The target is PTS sugar transporter subunit IIB from Collinsella aerofaciens, or possibly one domain of it.

Target sequence: MAKKKVLFVCATGVATSTVVEEKVIEYCKERGIDADFDQRNVASIAQIGEDFDLIVSTCQVTSQVSTPIVNGLPILTGFGDAAVYAKIAEILTA

Starting antibody Fv, numbered sequentially along each chain (H: heavy, L: light; target residues take no prefix): VH: QVQLVQSGAEVKKPGASVKVSCKASGYNFTYYSMHWVRQAPGQRPEWMGWINPENNNTKYSQKFQDRVNLTRDTSASTVFMELINLRFEDTAIYYCIRIGYEYPWGQGTLVTVSS VL: EIVLTQSPLSLPVTLGQPASISCRSSQDLTDDYGESRLNWFQQRPGQSPRRLIYKASERFSGVPDRFSGSGSGTDFTLRISRVEAEDIGVYYCMQSLQQLKTFGQGTRLEIK

Computed backbone of the complex, before any changes:
């Protein structure tokens, strides 16, 4: 019954991760998916990634971590975003 | 209903090998790495290694790296842990664990090494 | 590697009384983000361990509030405010600062 936890990451302080986060939050709200969200730089994955059920990244991830990582760039661009949302929903509702 | 179901108990002789399976259900098998831990009677748990079933990448603890092999069959949603050149001190309960925020454990597989 | 040392190794308690378990690390467990990468697990007789506490003080979902964790750096404590019969078992600390996890020796909680 635990609330799911989602981490958004990117390599820089650019707004791409924030835009993806906002879209994923709205998607979850519309679908009744109850989750907590956090945002960090991509380097954080190595140490804190295991605190989360899902990591959504807008940059290349080289760290090895057990938590699922999803490419969030299709959400930003709008091309192929339906498949990414489906994967997010699958992980967060499992 | 994440479930990790392991194969049954094994009795082996010193010098033999054992292969323990861990079948995952209730989630997409390729999304999470699978870890293996053992616990000998009265001892602390020991981390053995892990496998990423998506890309077959593995990492092993230094203690076990020469004797353990992790593999997977993605069509069966199953990870296998093989331990070779068994010794009496390898007698333990072996667990698979899906690591993330939740730590679901398999039910454990007792491996007994006896002459 | 990171060595975790628990004390006591055996802890007899009376039902309804508090219990405290100490875990000391050979290395600072603080990550680059200021969080302590220390976990507590409970292993009831005949069962696999279950997670109680992560980040030194955060209760895992479904864990009763009589369990609390504290500490930072190298010194950590698990506290049970009122021990119940179901709390019998072995308690382990585990570091997750490194990908290769290590556990303390365990503390056996028993009813006097």
């Amino acid at each position: 019954m635990a609330k799911k936890k989602v981490l958004f990451v990117c390599a820089t302080g650019v707004a791409t991760s924030t835009v993806v986060e906002e879209k994923v939050i709205e998607y979850c709200k519309e679908r009744g998916i109850d989750a907590d969200f956090d945002q960090r730089n991509v380097a954080s994955i190595a140490q804190i990634g295991e605190d989360f059920d899902l990591i959504v990244s807008t940059c290349q991830v080289t760290s090895q971590v057990s938590t699922p990582i999803v490419n969030g760039l299709p959400i930003l661009t709008g091309f192929g975003d339906a498949a990414v949302y489906a994967k997010i929903a699958e992980i967060l509702t499992a | 209903q994440v479930q990790l179901v392991q194969s049954g108990a094994e009795v082996k002789k010193p010098g033999a090998s054992v292969k323990v399976s861990c079948k995952a259900s209730g989630y997409n098998f390729t999304y999470y790495s699978m870890h293996w831990v053992r616990q000998a009677p009265g001892q602390r748990p020991e981390w053995m290694g892990w496998i990423n079933p998506e890309n077959n990448n593995t990492k092993y603890s230094q203690k076990f790296q020469d004797r353990v092999n992790l593999t997977r069959d993605t069509s069966a949603s199953t990870v296998f842990m093989e331990l070779i050149n068994l010794r009496f001190e390898d007698t333990a309960i072996y667990y698979c664990i899906r690591i993330g925020y939740e730590y679901p454990w398999g039910q454990g597989t007792l491996v007994t090494v006896s002459s | 590697e990171i060595v975790l040392t628990q004390s006591p190794l055996s802890l007899p308690v009376t039902l309804g009384q508090p219990a405290s378990i100490s875990c000391r690390s050979s290395q600072d467990l603080t990550d680059d983000y200021g969080e302590s990468r220390l976990n507590w697990f409970q292993q009831r007789p005949g069962q696999s361990p279950r997670r109680l506490i992560y980040k030194a003080s955060e209760r895992f979902s479904g864990v009763p509030d009589r369990f609390s964790g504290s500490g930072s750096g190298t010194d950590f404590t698990l506290r049970i405010s009122r021990v119940e019969a179901e709390d019998i078992g072995v308690y382990y600390c585990m570091q997750s600062l490194q990908q290769l996890k290590t556990f303390g020796q365990g503390t056996r909680l028993e009813i006097k």

All structures are computed, and each change's effect is inferred from a prediction model's assessment of the interface, not measured.

## Trial 1

With H:Asn28Asp and H:Tyr31Phe, the modelled interface deteriorates sharply. In the starting design, H:Tyr31 of CDR-H1 rests against Pro68, Lys87, Glu90 and Ile91 and hydrogen-bonds to Glu90, which H:Asn28 grazes. The variant cannot be placed reliably, but losing a hydroxyl and adding negative charge near Glu90 could both be costly.

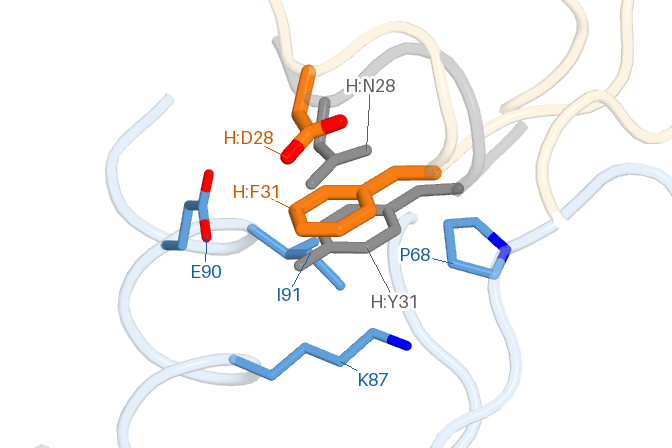
H:Tyr31Phe and H:Asn28Asp near Pro68, Lys87, Glu90 and Ile91, with old side chains gray, new ones orange and target residues blue. Only one of the repeated predictions is pictured each time, with dashes for its possible hydrogen bonds; only those that persist from model to model count as bonds in the text.

## Trial 2

L:Tyr33Trp with L:Lys101Thr has a strongly negative predicted effect. L:Tyr33 in CDR-L1 touches Ser44 and hydrogen-bonds to its backbone, while L:Lys101 in CDR-L3 forms a salt bridge with Glu50. No dependable pose emerges; tryptophan may be too bulky, and threonine cannot supply the charge.

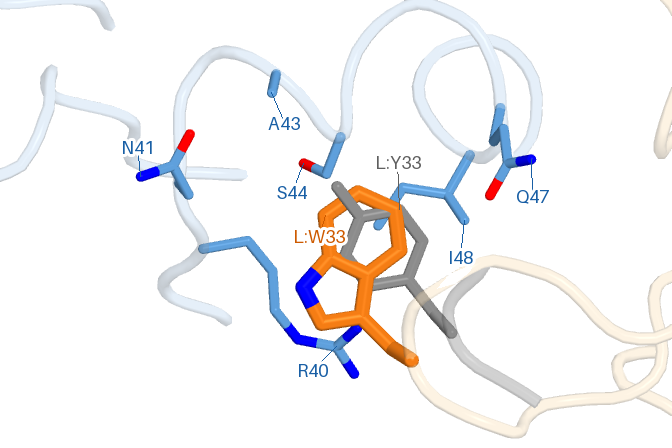
L:Tyr33Trp beside Ser44, Gln47 and Ile48.

## Trial 3

The variant carrying H:Tyr32Lys and H:Gly100Ala is far inferior by the score. H:Tyr32 lies against Pro68, and H:Gly100 in CDR-H3 skims Glu50, Phe52 and Thr67. Lysine may be a poor partner for proline, or alanine may crowd the loop, but the new pose is too uncertain to tell.

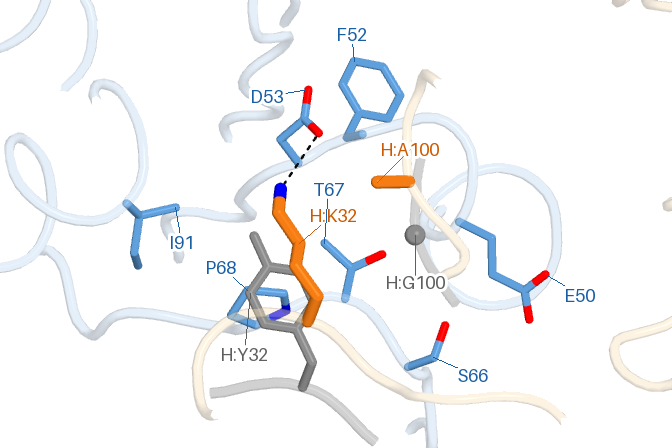
H:Tyr32Lys and H:Gly100Ala with Glu50, Phe52, Thr67 and Pro68.

## Trial 4

When H:Tyr32Phe is combined with H:Ser33Phe, the modelled interface improves. H:Phe32 keeps the Pro68 contact. Whereas H:Ser33 reaches only Ser66, H:Phe33 spans Gln64, Val65 and Ser66. Wider coverage of this target loop plausibly outweighs a lost contact between H:Ile99 and Glu50, though neither change is tested alone. Both enter the running best.

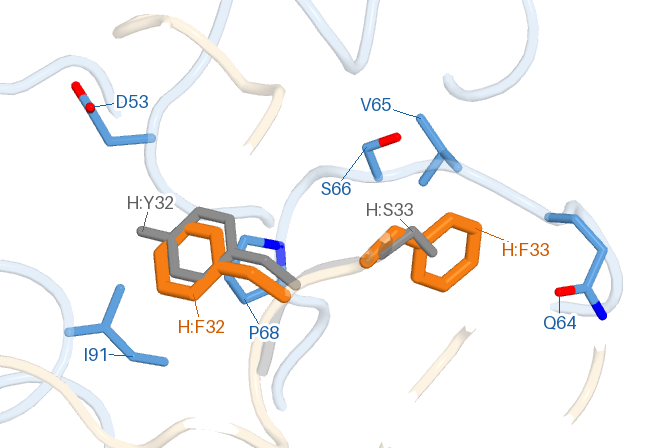
H:Tyr32Phe and H:Ser33Phe beside Gln64, Val65, Ser66 and Pro68.

## Trial 5

The predicted effect of H:Tyr31Leu with L:Gln99His is negative. Leucine retains Pro68 and Ile91 but gives up Lys87 and Glu90, and histidine loses the hydrogen bond from L:Gln99 to the Gln64 backbone. H:Asn28 now hydrogen-bonds to Glu90 and H:Ile99 regains Glu50, apparently without making up the loss.

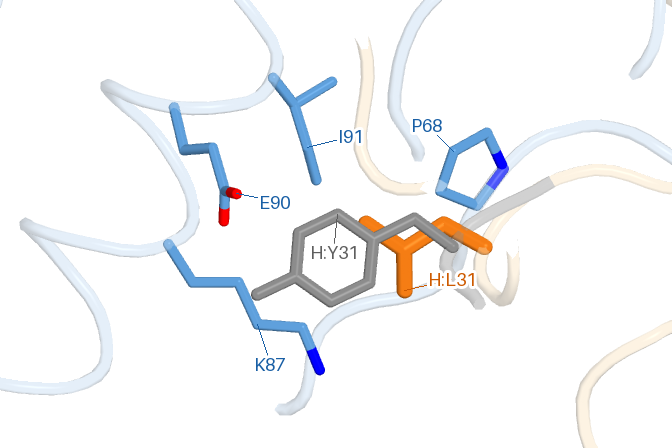
H:Tyr31Leu facing Pro68, Lys87, Glu90 and Ile91.

## Trial 6

H:Tyr31Leu, now paired with H:Glu102Asp, is inferior to the running best by the score. Leucine again covers only Pro68 and Ile91, leaving Glu90 to H:Asn28. Shortening H:Glu102 removes a close approach between its negative charge and Asp53, which should help, so suspicion falls on the leucine.

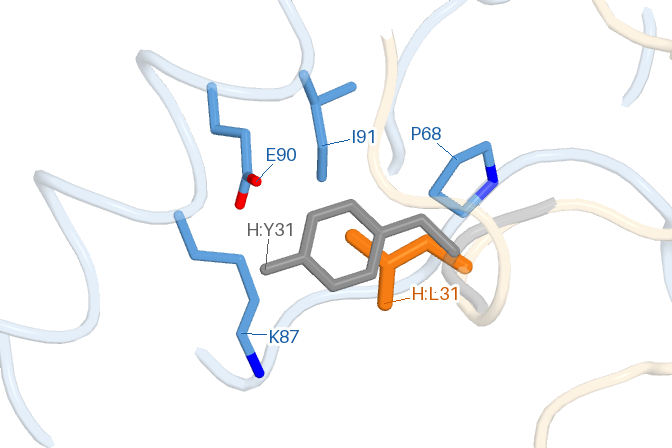
H:Tyr31Leu with Pro68, Lys87, Glu90 and Ile91.

## Trial 7

H:Phe33Tyr and H:Tyr103Lys together make the modelled interface deteriorate greatly. H:Phe33 covers Gln64 through Ser66, while H:Tyr103 only brushes Glu50. There may be no room for a hydroxyl at H:33, or CDR-H3 may need its tyrosine for support; without a reliable pose, the cause stays open.

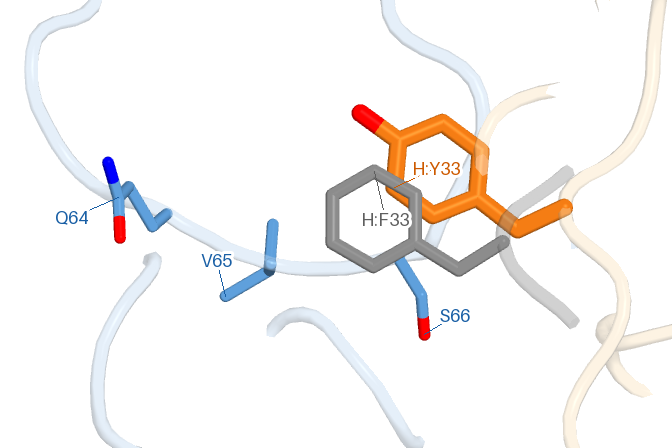
H:Phe33Tyr beside Gln64, Val65 and Ser66.

## Trial 8

For H:Phe32Leu with L:Ser61Pro, the predicted effect is strongly negative. H:Phe32 sits on Pro68, and L:Ser61 in CDR-L2 is marginally in contact with Ala2. This complex is also unresolved. Together with trial 3, it suggests that Pro68 prefers an aromatic partner, although the introduced proline could distort its own loop.

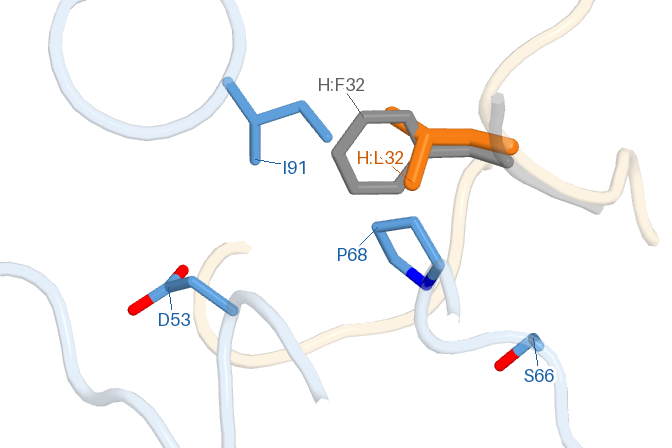
H:Phe32Leu near Ser66, Pro68 and Ile91.

## Trial 9

H:Phe32Tyr with H:Tyr101Arg is superior by the score. The restored H:Tyr32 still meets Pro68. H:Arg101 keeps the tyrosine's contacts with Lys5, Asp51, Phe52 and Asp53, loses its backbone hydrogen bond with Glu50, and gains a salt bridge to Asp53 and a hydrogen bond to the Lys3 backbone. A long, positive side chain seems suited to this acidic patch, although the pairing prevents firm attribution.

Elsewhere, H:Tyr103 hydrogen-bonds to Glu50, L:Gln99 settles against Gln64, and L:Lys55 approaches the similarly charged Lys5. Both changes are carried forward.

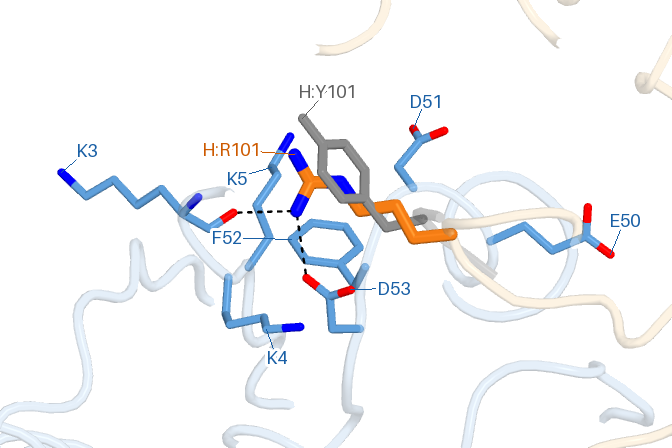
H:Tyr101Arg among Lys3, Lys5, Glu50, Asp51, Phe52 and Asp53.

## Trial 10

The predicted effect of H:Phe29Val with L:Leu97Ile is positive. Neither position, in CDR-H1 and CDR-L3 respectively, contacts the target consistently before or after, and Gln47 loses a hydrogen bond with L:Asp32 and a contact with L:Tyr33. The contacts do not explain the gain, which may reflect loop shape. Both changes join the running best.

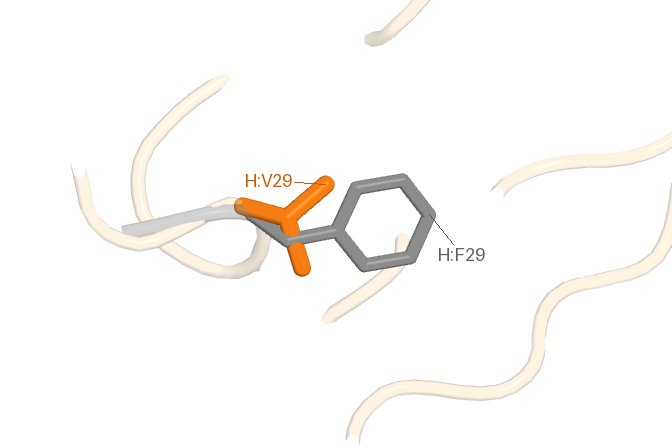
H:Phe29Val, with no target residue near enough to be drawn.

## Trial 11

H:Tyr31Arg and L:Arg37Gly yield a design far inferior by the score. H:Arg31 forms a salt bridge with Glu90 and keeps Ile91, but leaves Pro68 and puts positive charge beside Lys87. Glycine abolishes the salt bridge from L:Arg37 to Asp51 and its contact with Ile48, which L:Tyr33 also loses. L:Asp32 recovers its hydrogen bond to Gln47, probably too little to offset damage at two sites.

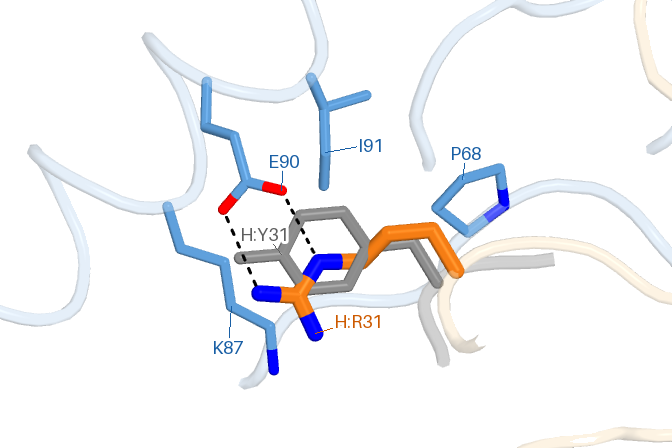
H:Tyr31Arg beside Pro68, Lys87, Glu90 and Ile91.

## Trial 12

The modelled interface deteriorates severely with H:Gly26Ser and H:Tyr31Val. Serine, like glycine, only grazes Ala94. Valine reaches Pro68 and Ile91 but not Lys87 or Glu90, suggesting it is too short and nonpolar, though replacing glycine may also strain the loop.

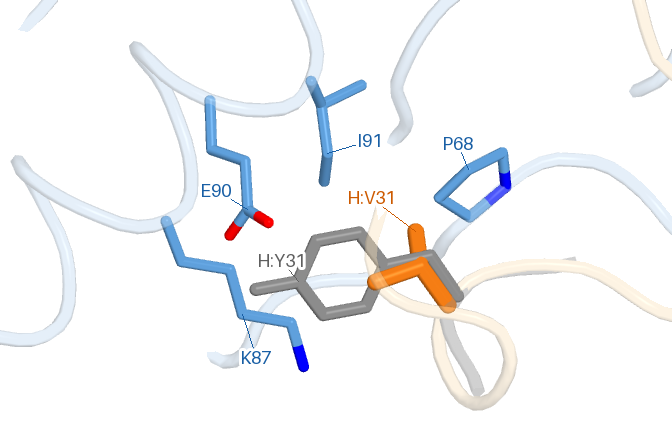
H:Tyr31Val facing Pro68, Lys87, Glu90 and Ile91.

## Trial 13

Combining H:Tyr31Arg with H:Phe33His has a negative predicted effect. Arginine again pairs with Glu90 while abandoning Pro68 and approaching Lys87. Histidine keeps Gln64 and Ser66 but trades packing against Val65 for a hydrogen bond to its backbone. The decline is milder than in trial 11, consistent with L:Arg37 being valuable.

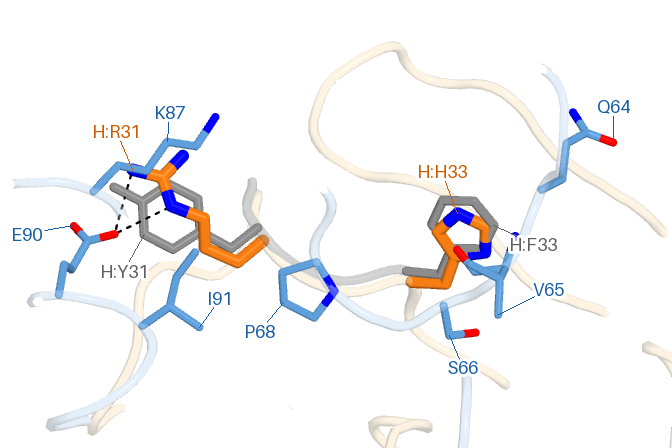
H:Tyr31Arg and H:Phe33His with Gln64, Val65, Ser66, Pro68, Lys87 and Glu90.

## Trial 14

With H:Phe33Val and L:Tyr33Phe, the design is inferior by the score. Valine touches only Ser66, as the original serine did, whereas L:Phe33 preserves the tyrosine's contacts with Ser44 and Ile48. Reduced coverage of Gln64 and Val65 is the likelier cause.

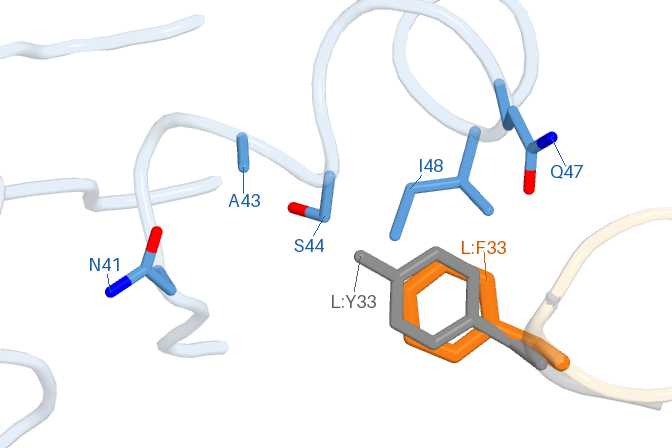
L:Tyr33Phe beside Ser44, Gln47 and Ile48.

## Trial 15

H:Tyr31Phe with H:Gly100Asp makes the modelled interface deteriorate. Phenylalanine still touches Lys87, Glu90 and Ile91, but loses Pro68 and the hydrogen bond to Glu90. Aspartate gives up glycine's slight contact with Thr67 and brings negative charge near Glu50. Either change could be responsible.

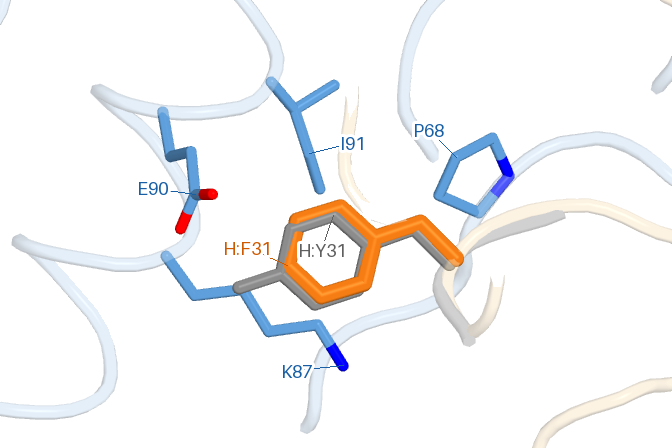
H:Tyr31Phe with Pro68, Lys87, Glu90 and Ile91.

## What the predictions favor

The best design overall comes from trial 10 and differs from the start by H:Phe29Val, H:Ser33Phe, H:Tyr101Arg and L:Leu97Ile. It is far superior to the start by the score, and its interface is predicted with confidence.

Final sequence: VH: QVQLVQSGAEVKKPGASVKVSCKASGYNVTYYFMHWVRQAPGQRPEWMGWINPENNNTKYSQKFQDRVNLTRDTSASTVFMELINLRFEDTAIYYCIRIGREYPWGQGTLVTVSS VL: EIVLTQSPLSLPVTLGQPASISCRSSQDLTDDYGESRLNWFQQRPGQSPRRLIYKASERFSGVPDRFSGSGSGTDFTLRISRVEAEDIGVYYCMQSIQQLKTFGQGTRLEIK

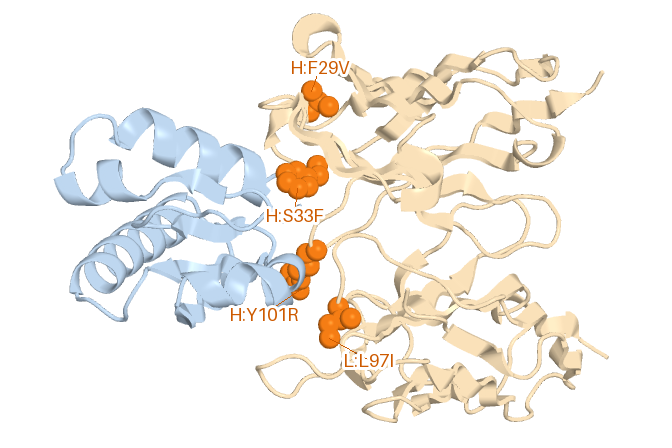
The final complex, with the target pale blue, the binder pale orange and side chains that differ from the start as orange spheres.

Because changes come in pairs, each positional preference is an inference. The most consistent is for tyrosine at H:31, whose ring covers Pro68, Lys87 and Ile91 while its hydroxyl can engage Glu90. The predictions also favor an aromatic ring at H:32 against Pro68 and phenylalanine at H:33 across Gln64 through Ser66. H:His35, H:Trp50, H:Ile99 and L:Gln99 complete the hold on that loop.

The acidic stretch appears to want positive partners: L:Lys101 for Glu50, L:Arg37 for Asp51 and H:Arg101 for Asp53. Nearby, L:Tyr33 covers Ser44 and Ile48, while L:Asp31 and L:Asp32 meet Gln47.

The predictions argue against replacing H:Tyr31 with phenylalanine, leucine, valine or arginine, removing the ring at H:32, or exchanging H:Phe33 for valine, histidine or tyrosine. They likewise discourage replacing H:Gly100, adding negative charge near the target's glutamates, and removing the light chain's salt bridges.